Student: A tryptophan lies in the site on our target, an HTH cro/C1-type domain-containing protein. The target's sequence is MMNIIIQRAIDIAGSQKKLADLCGVAQPTVWRWLHGGGIDARYVMKIVSATNGKLKPADIRPDLAQLLEANNTVA

The binder is an antibody Fv that starts as VH: EVQLVESGGGLVQPGGSLRLSCATSGFTISDYAMSWVRQPPGKALEWLGFIGNKDEFGTTEYSASVKGRFSISRDNSQSILYLQMNTLRAEDSATYYCARSRVDVDINAYWGQGTSVTVSS VL: DIVMTQSPSSLAVSAGEKVTMSCKSSQSLGEDKYAYLAIAWYQQKPGQSPKLLIYWLSDRYSGVPDRFTGSGSGTDFTLTINGVQAEDLAVYYCKQAYGRSTFGGGTKLELK

Modelled complex:
Amino acid sequence: MMNIIIQRAIDIAGSQKKLADLCGVAQPTVWRWLHGGGIDARYVMKIVSATNGKLKPADIRPDLAQLLEANNTVA
Amino acid sequence: EVQLVESGGGLVQPGGSLRLSCATSGFTISDYAMSWVRQPPGKALEWLGFIGNKDEFGTTEYSASVKGRFSISRDNSQSILYLQMNTLRAEDSATYYCARSRVDVDINAYWGQGTSVTVSS
Amino acid sequence: DIVMTQSPSSLAVSAGEKVTMSCKSSQSLGEDKYAYLAIAWYQQKPGQSPKLLIYWLSDRYSGVPDRFTGSGSGTDFTLTINGVQAEDLAVYYCKQAYGRSTFGGGTKLELK
């Protein structure tokens, strides 16, 4: 099952590899995020930054939305 | 500049086969998902299927209407996308477009001009 | 398979008017609560290939005037043209791109 928010992040970054580079991870990690793997909370703000704030913390980890939004409103 | 040019259309009898080509330039064909879409004269667009980019290992998906009869492939070295159409029927008569995605999701950012296929006795 | 139903099938308006057209999916697009974001709109002018107008529900593609806006949620999606111009004469197609893509049947825009 594809993760739509990660699909959008890949679209903004230009490729899985480009998103991975911006987040400081290997491209297979982005592939796993896209294909239903969990997204470790430490990467949420890196993904927000990689999308220039187009995506919000709560889009990426809605289960942590209250905590993530209290810490940062970069978007 | 990104260009897509379809060719190989024509008149074919029912039950026949036809292979369409989509010549591409201005991009590396394996970096993008690519799709085939058809349009019968005066009718709506119909998605036929796509082939994923290299990051998705070239996985194909097809609409129910053509699955089992049509196949999508590409030749990365020649920068050509193909649509192999087998067991053609009159309802397959249409203009056939190839399209390139933005990246790997099927959002069709670039389109060719189309090639006409007529299936008739 | 998900059916995308567009309405109206055609409409005629005067230049400068606001136009709203509808696209509805037969069911929820998927299990992901953000699946509805995978909506795109295409414009096809007479004798031309389709071209992308809107993607990710509401983002305008490069070069698309801001009079075009996309919106929606759930199963209900809308394309709005605020101040129709003569060059907007076309058929408009919505498309869902979640999983196996499907186009709507189109809305033909005519000018009076």

How should I read its residues?

Tutor: Numbering is sequential along each chain. HC and LC mark the binder's heavy and light chains; unmarked residues, like that tryptophan, W31, are the target's. All structures and binding effects here are computed, not measured.

Student: Are D to E at HC position 55 and E to N at LC position 31 together neutral for binding?

Tutor: No, they are predicted to help, and this candidate becomes the reference. HC D55 only rests against Q16; the longer glutamate also reaches S15 and hydrogen-bonds to the backbone of Q16 and K17. LC position 31 loses a faint touch on M1. The extra reach may explain the gain, though neither substitution is isolated.

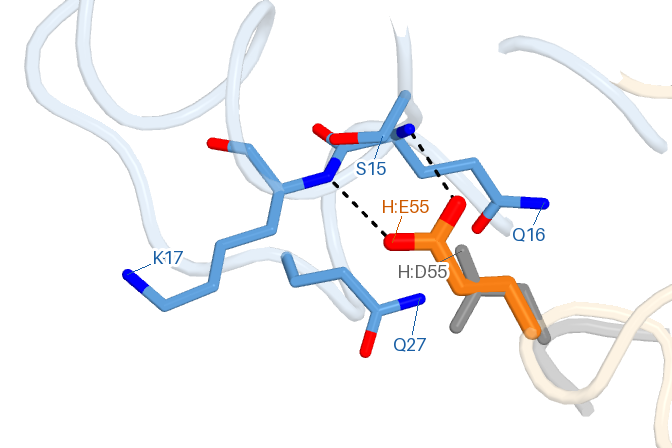
D to E at HC position 55 near S15, Q16 and K17, with the old side chain gray, the new orange and target residues blue. In every panel, a dashed line is a polar contact in that particular model; a bond that most other predictions lack is treated as absent in the text.

Student: Does R to K at HC position 102 damage the interface?

Tutor: No, binding likely holds, and the reference stays. Lysine keeps arginine's salt bridge to D11 and adds a hydrogen bond to its backbone, so either positive side chain seems to serve.

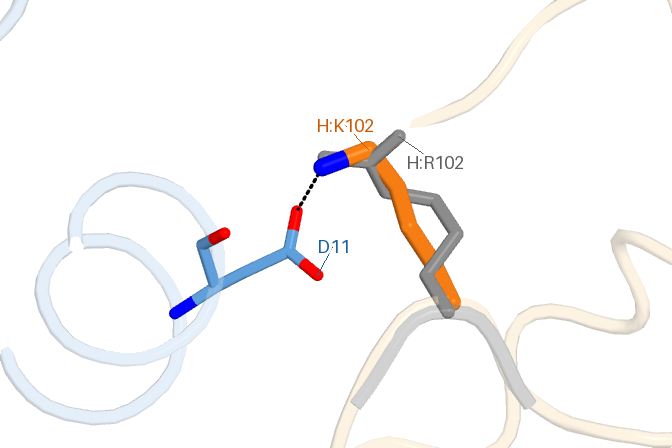
R to K at HC position 102, beside D11.

Student: Is R to W at that position likely to strengthen binding?

Tutor: No, it probably weakens it greatly, and no reliable pose emerges. A bulky, neutral ring cannot form the salt bridge to D11, which suggests the charge matters.

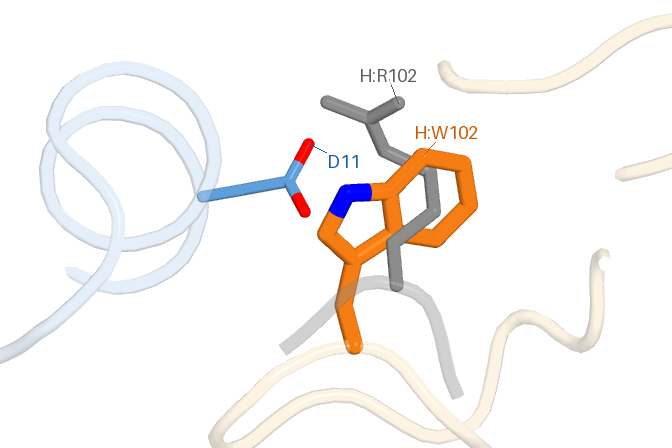
R to W at HC position 102, laid onto the reference pose beside D11.

Student: Suppose we introduce V to L at HC position 103, D to N at HC 104, L to I at LC 37 and D to N at LC 59. What happens?

Tutor: Binding probably weakens sharply, with no dependable structure. HC V103 fits against D11 and G14, where leucine might crowd, and neutralizing LC D59 forfeits salt bridges to R8 and K54. The other two positions contribute little contact, but blame cannot be assigned.

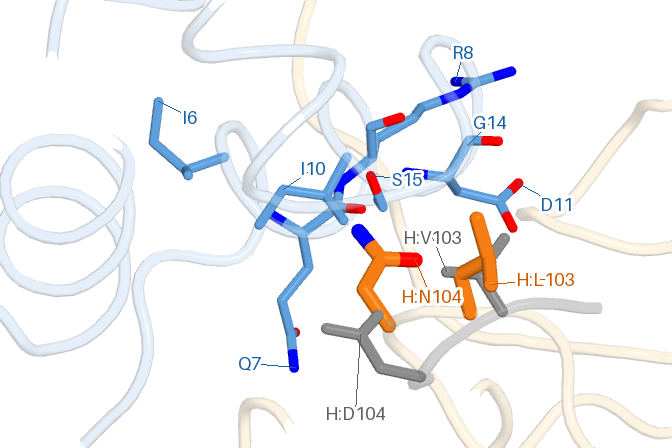
V to L at HC position 103 and D to N at HC 104, overlaid on the reference pose near I10, D11 and G14.

Student: Are E to K at HC position 55 and A to S at LC position 35 expected to increase affinity?

Tutor: No, a large decrease is expected, and the pose is uncertain. LC A35 has no steady contact, so I suspect the lysine, which cannot accept glutamate's backbone hydrogen bonds and brings positive charge near K17.

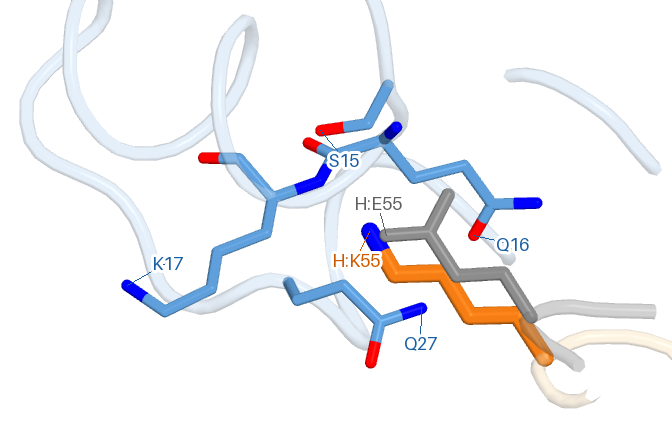
E to K at HC position 55, placed on the reference pose near S15, Q16 and K17.

Student: Are A to V at LC position 38 and Y to T at LC position 55 neutral?

Tutor: No, they are predicted to be very harmful, leaving no trustworthy pose. LC A38 only grazes I4, and the framework residue LC Y55 grazes D11, so these contacts explain little.

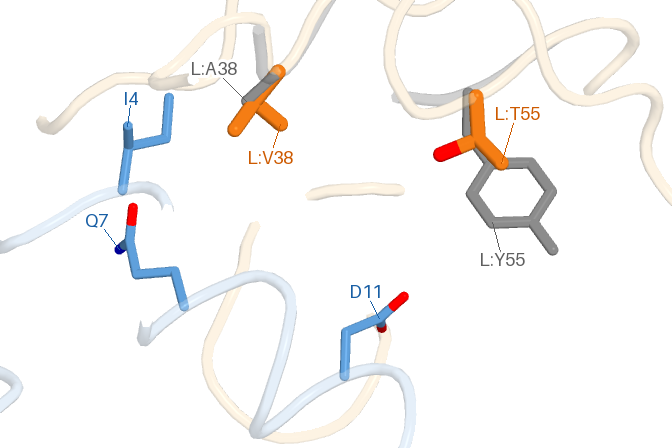
A to V at LC position 38 and Y to T at LC 55, laid onto the reference pose near I4, Q7 and D11.

Student: Can you tell me whether A to I at LC position 35 damages the interface?

Tutor: Yes, binding likely suffers. Alanine has no steady contact and isoleucine merely brushes D59, so the contacts leave the loss unexplained.

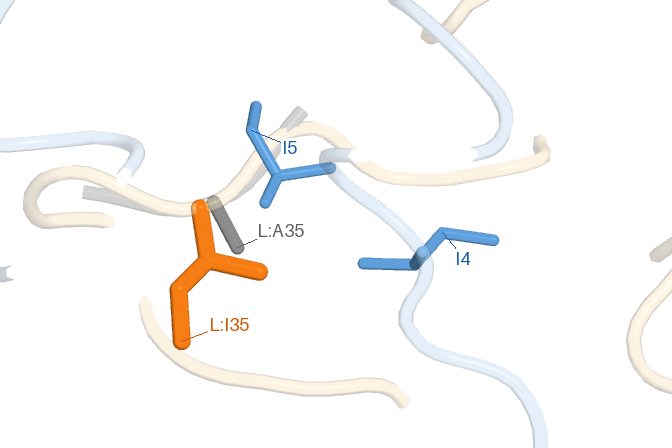
A to I at LC position 35, near I4 and I5.

Student: Is binding likely to strengthen with E to D at HC position 56, V to S at HC 105, A to I at LC 35 and L to A at LC 57?

Tutor: No, it probably weakens greatly, and the complex cannot be placed reliably. Aspartate may fall short of HC E56's hydrogen bonds to Q16 and H35, and serine offers Q7 less surface than valine. Neither LC position has steady contact, though the isoleucine is already unfavorable alone.

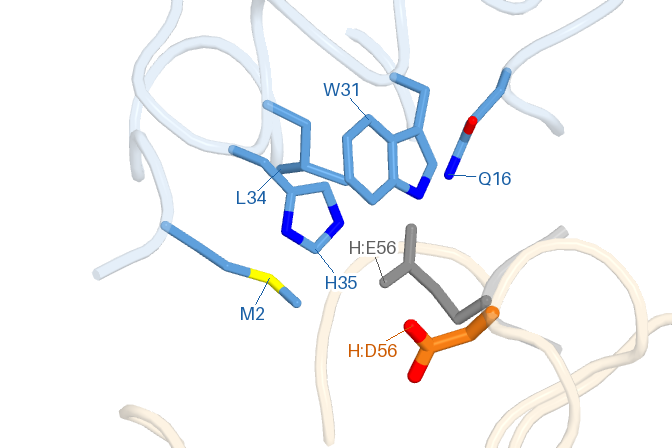
E to D at HC position 56, overlaid on the reference pose near Q16, W31 and H35.

Student: What would W to V at LC position 56 do?

Tutor: Binding would probably fall steeply, with no convincing pose. The indole ring lies across I4, Q7, R8 and D11 and hydrogen-bonds to D11. Valine can supply neither that breadth nor the bond.

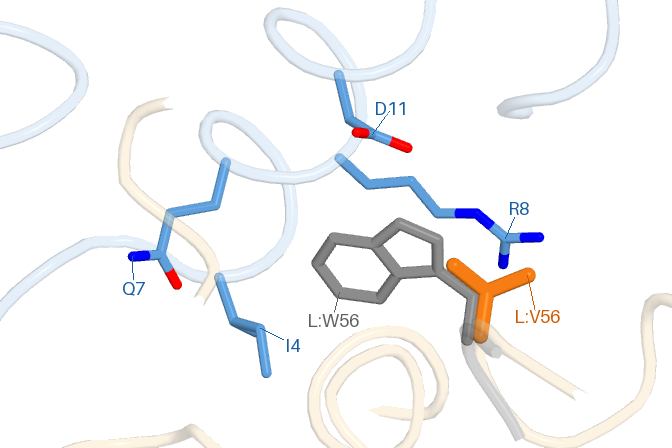
W to V at LC position 56, placed on the reference pose against I4, Q7, R8 and D11.

Student: Is A to P at LC position 38 expected to raise affinity?

Tutor: No, a decrease is expected. Proline sits more firmly against I4 than alanine, but HC V103 loses its contact with D11. The rigid ring may disturb the surrounding loops.

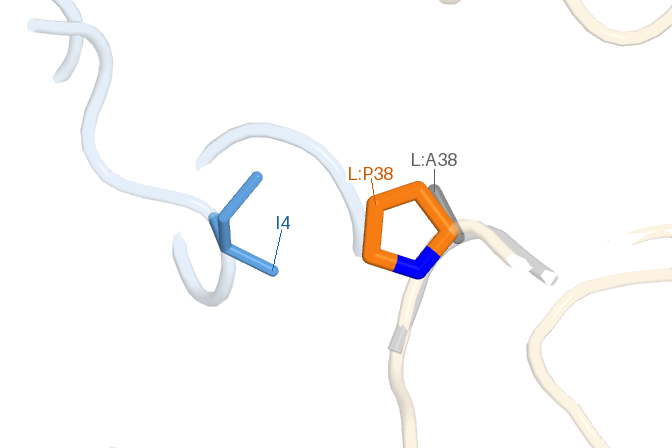
A to P at LC position 38, beside I4.

Student: Is Y to Q at LC position 55 a neutral change?

Tutor: No, a large loss is predicted, with no settled pose. Tyrosine scarcely meets D11, yet both candidates replacing it fare badly. Perhaps its ring supports neighboring LC W56.

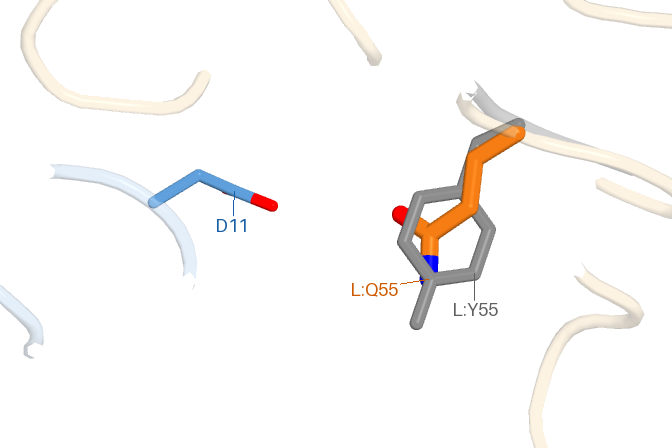
Y to Q at LC position 55, laid onto the reference pose near D11.

Student: Does D to N at HC position 104, alone, harm the interface?

Tutor: No, it likely benefits binding, and this is the new reference. Aspartate skims I10, Q16 and L34; asparagine has no steady contact, while LC D32 engages I4 and LC K33 meets P62. Removing a charge near hydrophobic residues may help. The earlier loss involving this substitution probably comes from its companions.

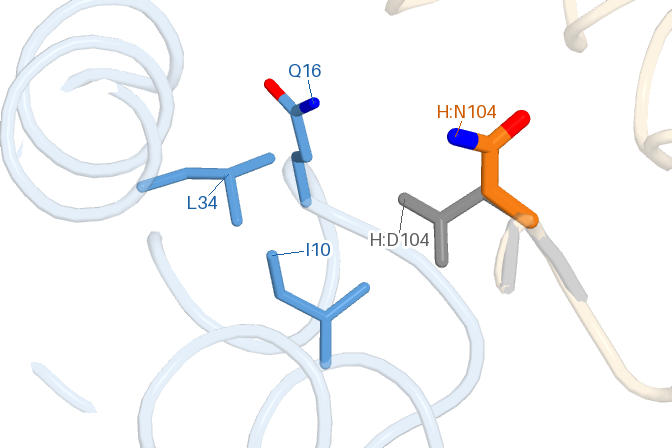
D to N at HC position 104, near I10, Q16 and L34.

Student: Are V to I at HC position 105, L to F at LC 29, Y to H at LC 34 and A to Y at LC 97 likely to strengthen binding?

Tutor: Yes, likely, and all four enter the reference. Isoleucine keeps valine's contact with Q7, histidine trades tyrosine's packing on I4 and I5 for a light touch on R8, and the other two make no steady contact. LC D32 leaves I4, but new hydrogen bonds join HC R102 to D11's backbone, HC N104 to Q7, and LC A35's backbone to R8. The gain may be indirect, and no single substitution earns the credit.

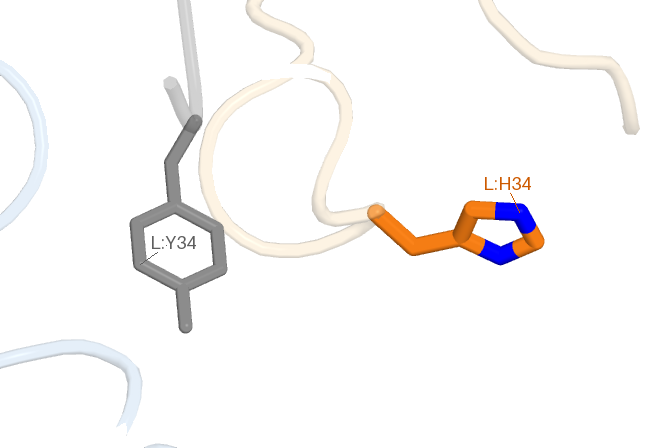
Y to H at LC position 34, with the old binder laid onto the new pose and no target residue close enough to draw.

Student: Suppose we make E to I at HC position 55, F to Y at HC 57, I to Y at HC 105 and Y to N at LC 98. What follows?

Tutor: Binding probably weakens greatly, and the pose shifts. HC I55 loses glutamate's backbone hydrogen bonds, HC Y57 largely slips off W31, and LC N98 nearly lets go of I4. HC Y105 adds I4 to its Q7 contact, apparently without compensating.

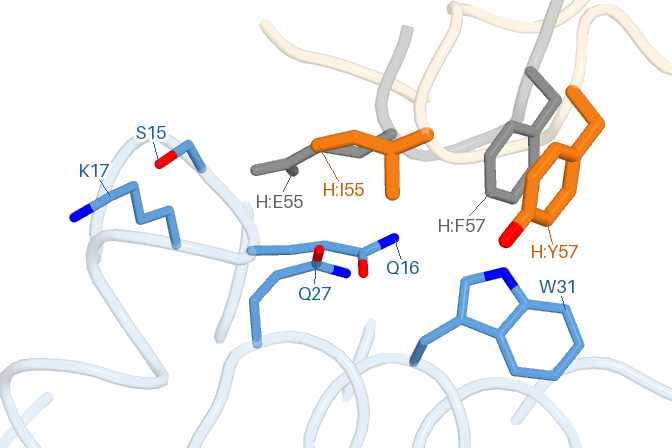
E to I at HC position 55 and F to Y at HC 57, near Q16, K17 and W31.

Student: Should Y to S at LC position 36 with D to T at LC position 59 increase affinity?

Tutor: No, little change is expected, so the reference stands. Serine gives up most of tyrosine's packing on I4, I5 and D59 and its hydrogen bond to D59's backbone. Threonine loses the salt bridges to R8 and K54. Those contacts seem dispensable here.

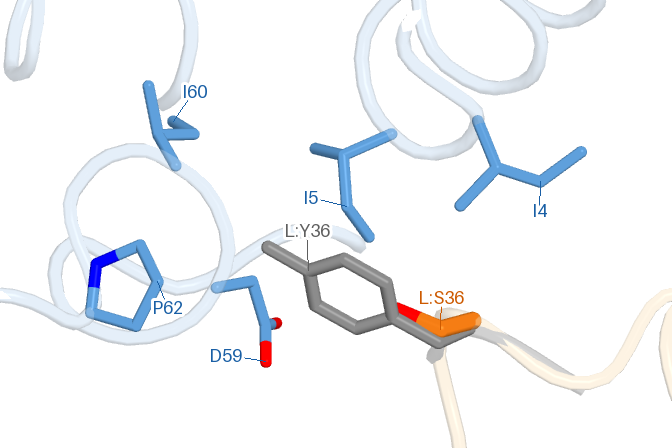
Y to S at LC position 36, near I4, I5 and D59.

Student: Are A to I at LC position 35 and D to E at LC position 59 neutral together?

Tutor: Yes, they are predicted to be about neutral, and are not kept. Isoleucine retains alanine's backbone bond to R8 and contact with D59, adding packing on I5, R8 and L55. Glutamate preserves both salt bridges. Isoleucine's earlier cost may depend on its surroundings.

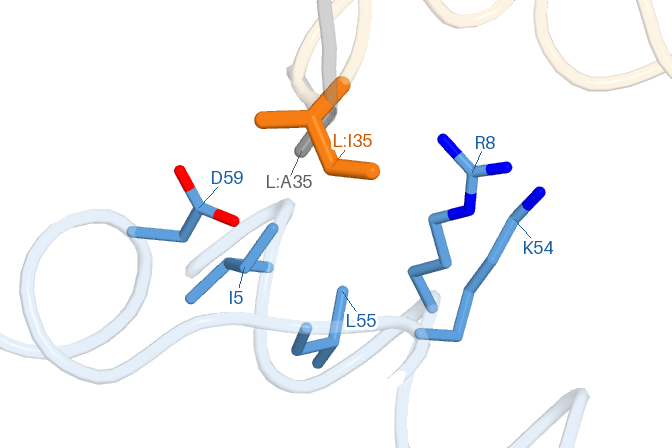
A to I at LC position 35, among I5, R8, L55 and D59.

Student: Does W to R at LC position 56 damage the interface?

Tutor: Yes, binding likely suffers badly, and no credible pose appears. Arginine could pair with D11, but it replaces the ring covering I4, Q7 and R8 with a positive charge beside R8. As with valine, losing the indole seems decisive.

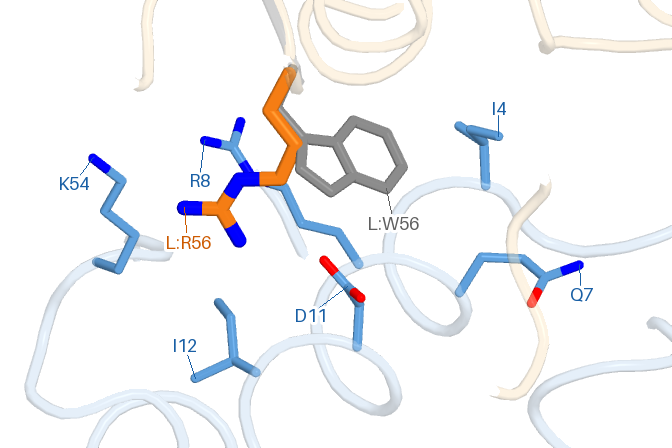
W to R at LC position 56, overlaid on the reference pose near I4, Q7, R8 and D11.

Student: Are D to Q at LC position 59 and Y to F at LC position 98 likely to strengthen binding?

Tutor: No, they are probably neutral, and the reference is unchanged. Glutamine exchanges two salt bridges for a hydrogen bond to R8. Phenylalanine still rests on I4, suggesting tyrosine's hydroxyl is unnecessary.

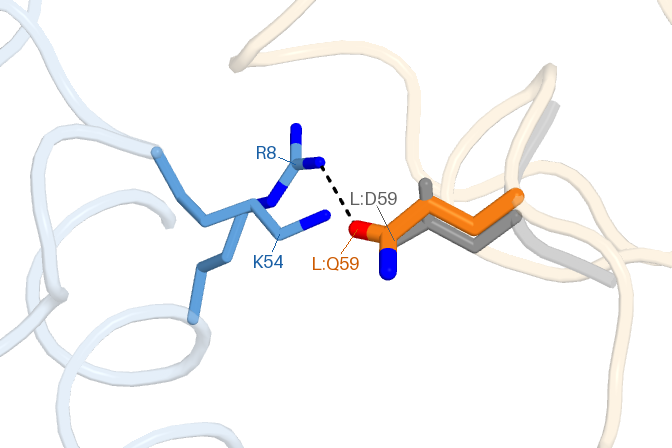
D to Q at LC position 59, near R8 and K54.

Student: Which design comes out best?

Tutor: The standing reference, predicted to bind far better than the start, with a confidently modelled interface. It carries HC E55, N104 and I105, and LC F29, N31, H34 and Y97. Its sequence is VH: EVQLVESGGGLVQPGGSLRLSCATSGFTISDYAMSWVRQPPGKALEWLGFIGNKEEFGTTEYSASVKGRFSISRDNSQSILYLQMNTLRAEDSATYYCARSRVNIDINAYWGQGTSVTVSS VL: DIVMTQSPSSLAVSAGEKVTMSCKSSQSFGNDKHAYLAIAWYQQKPGQSPKLLIYWLSDRYSGVPDRFTGSGSGTDFTLTINGVQAEDLAVYYCKQYYGRSTFGGGTKLELK

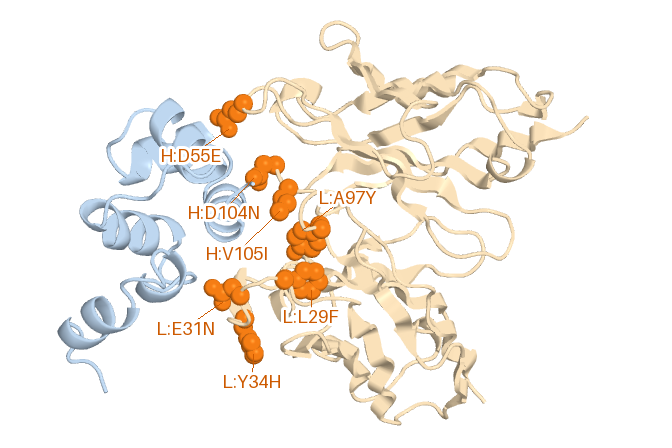
The final complex, target pale blue and binder pale orange, with side chains that differ from the start as orange spheres.

Student: So what does this target want from a binder?

Tutor: The predictions favor a close hold on the helix bearing I4, Q7, R8 and D11: tryptophan at LC 56, tyrosine beside it at LC 55, arginine or lysine at HC 102, and asparagine over aspartate at HC 104. With less certainty, since these change only in groups, they favor glutamates at HC 55 and 56 around Q16, phenylalanine at HC 57 against W31, compact hydrophobic side chains at HC 103 and 105, and an aromatic ring at LC 98. LC 36 and 59 appear tolerant. The predictions argue against shrinking or charging LC 56, putting tryptophan at HC 102, replacing LC Y55, or placing proline at LC 38.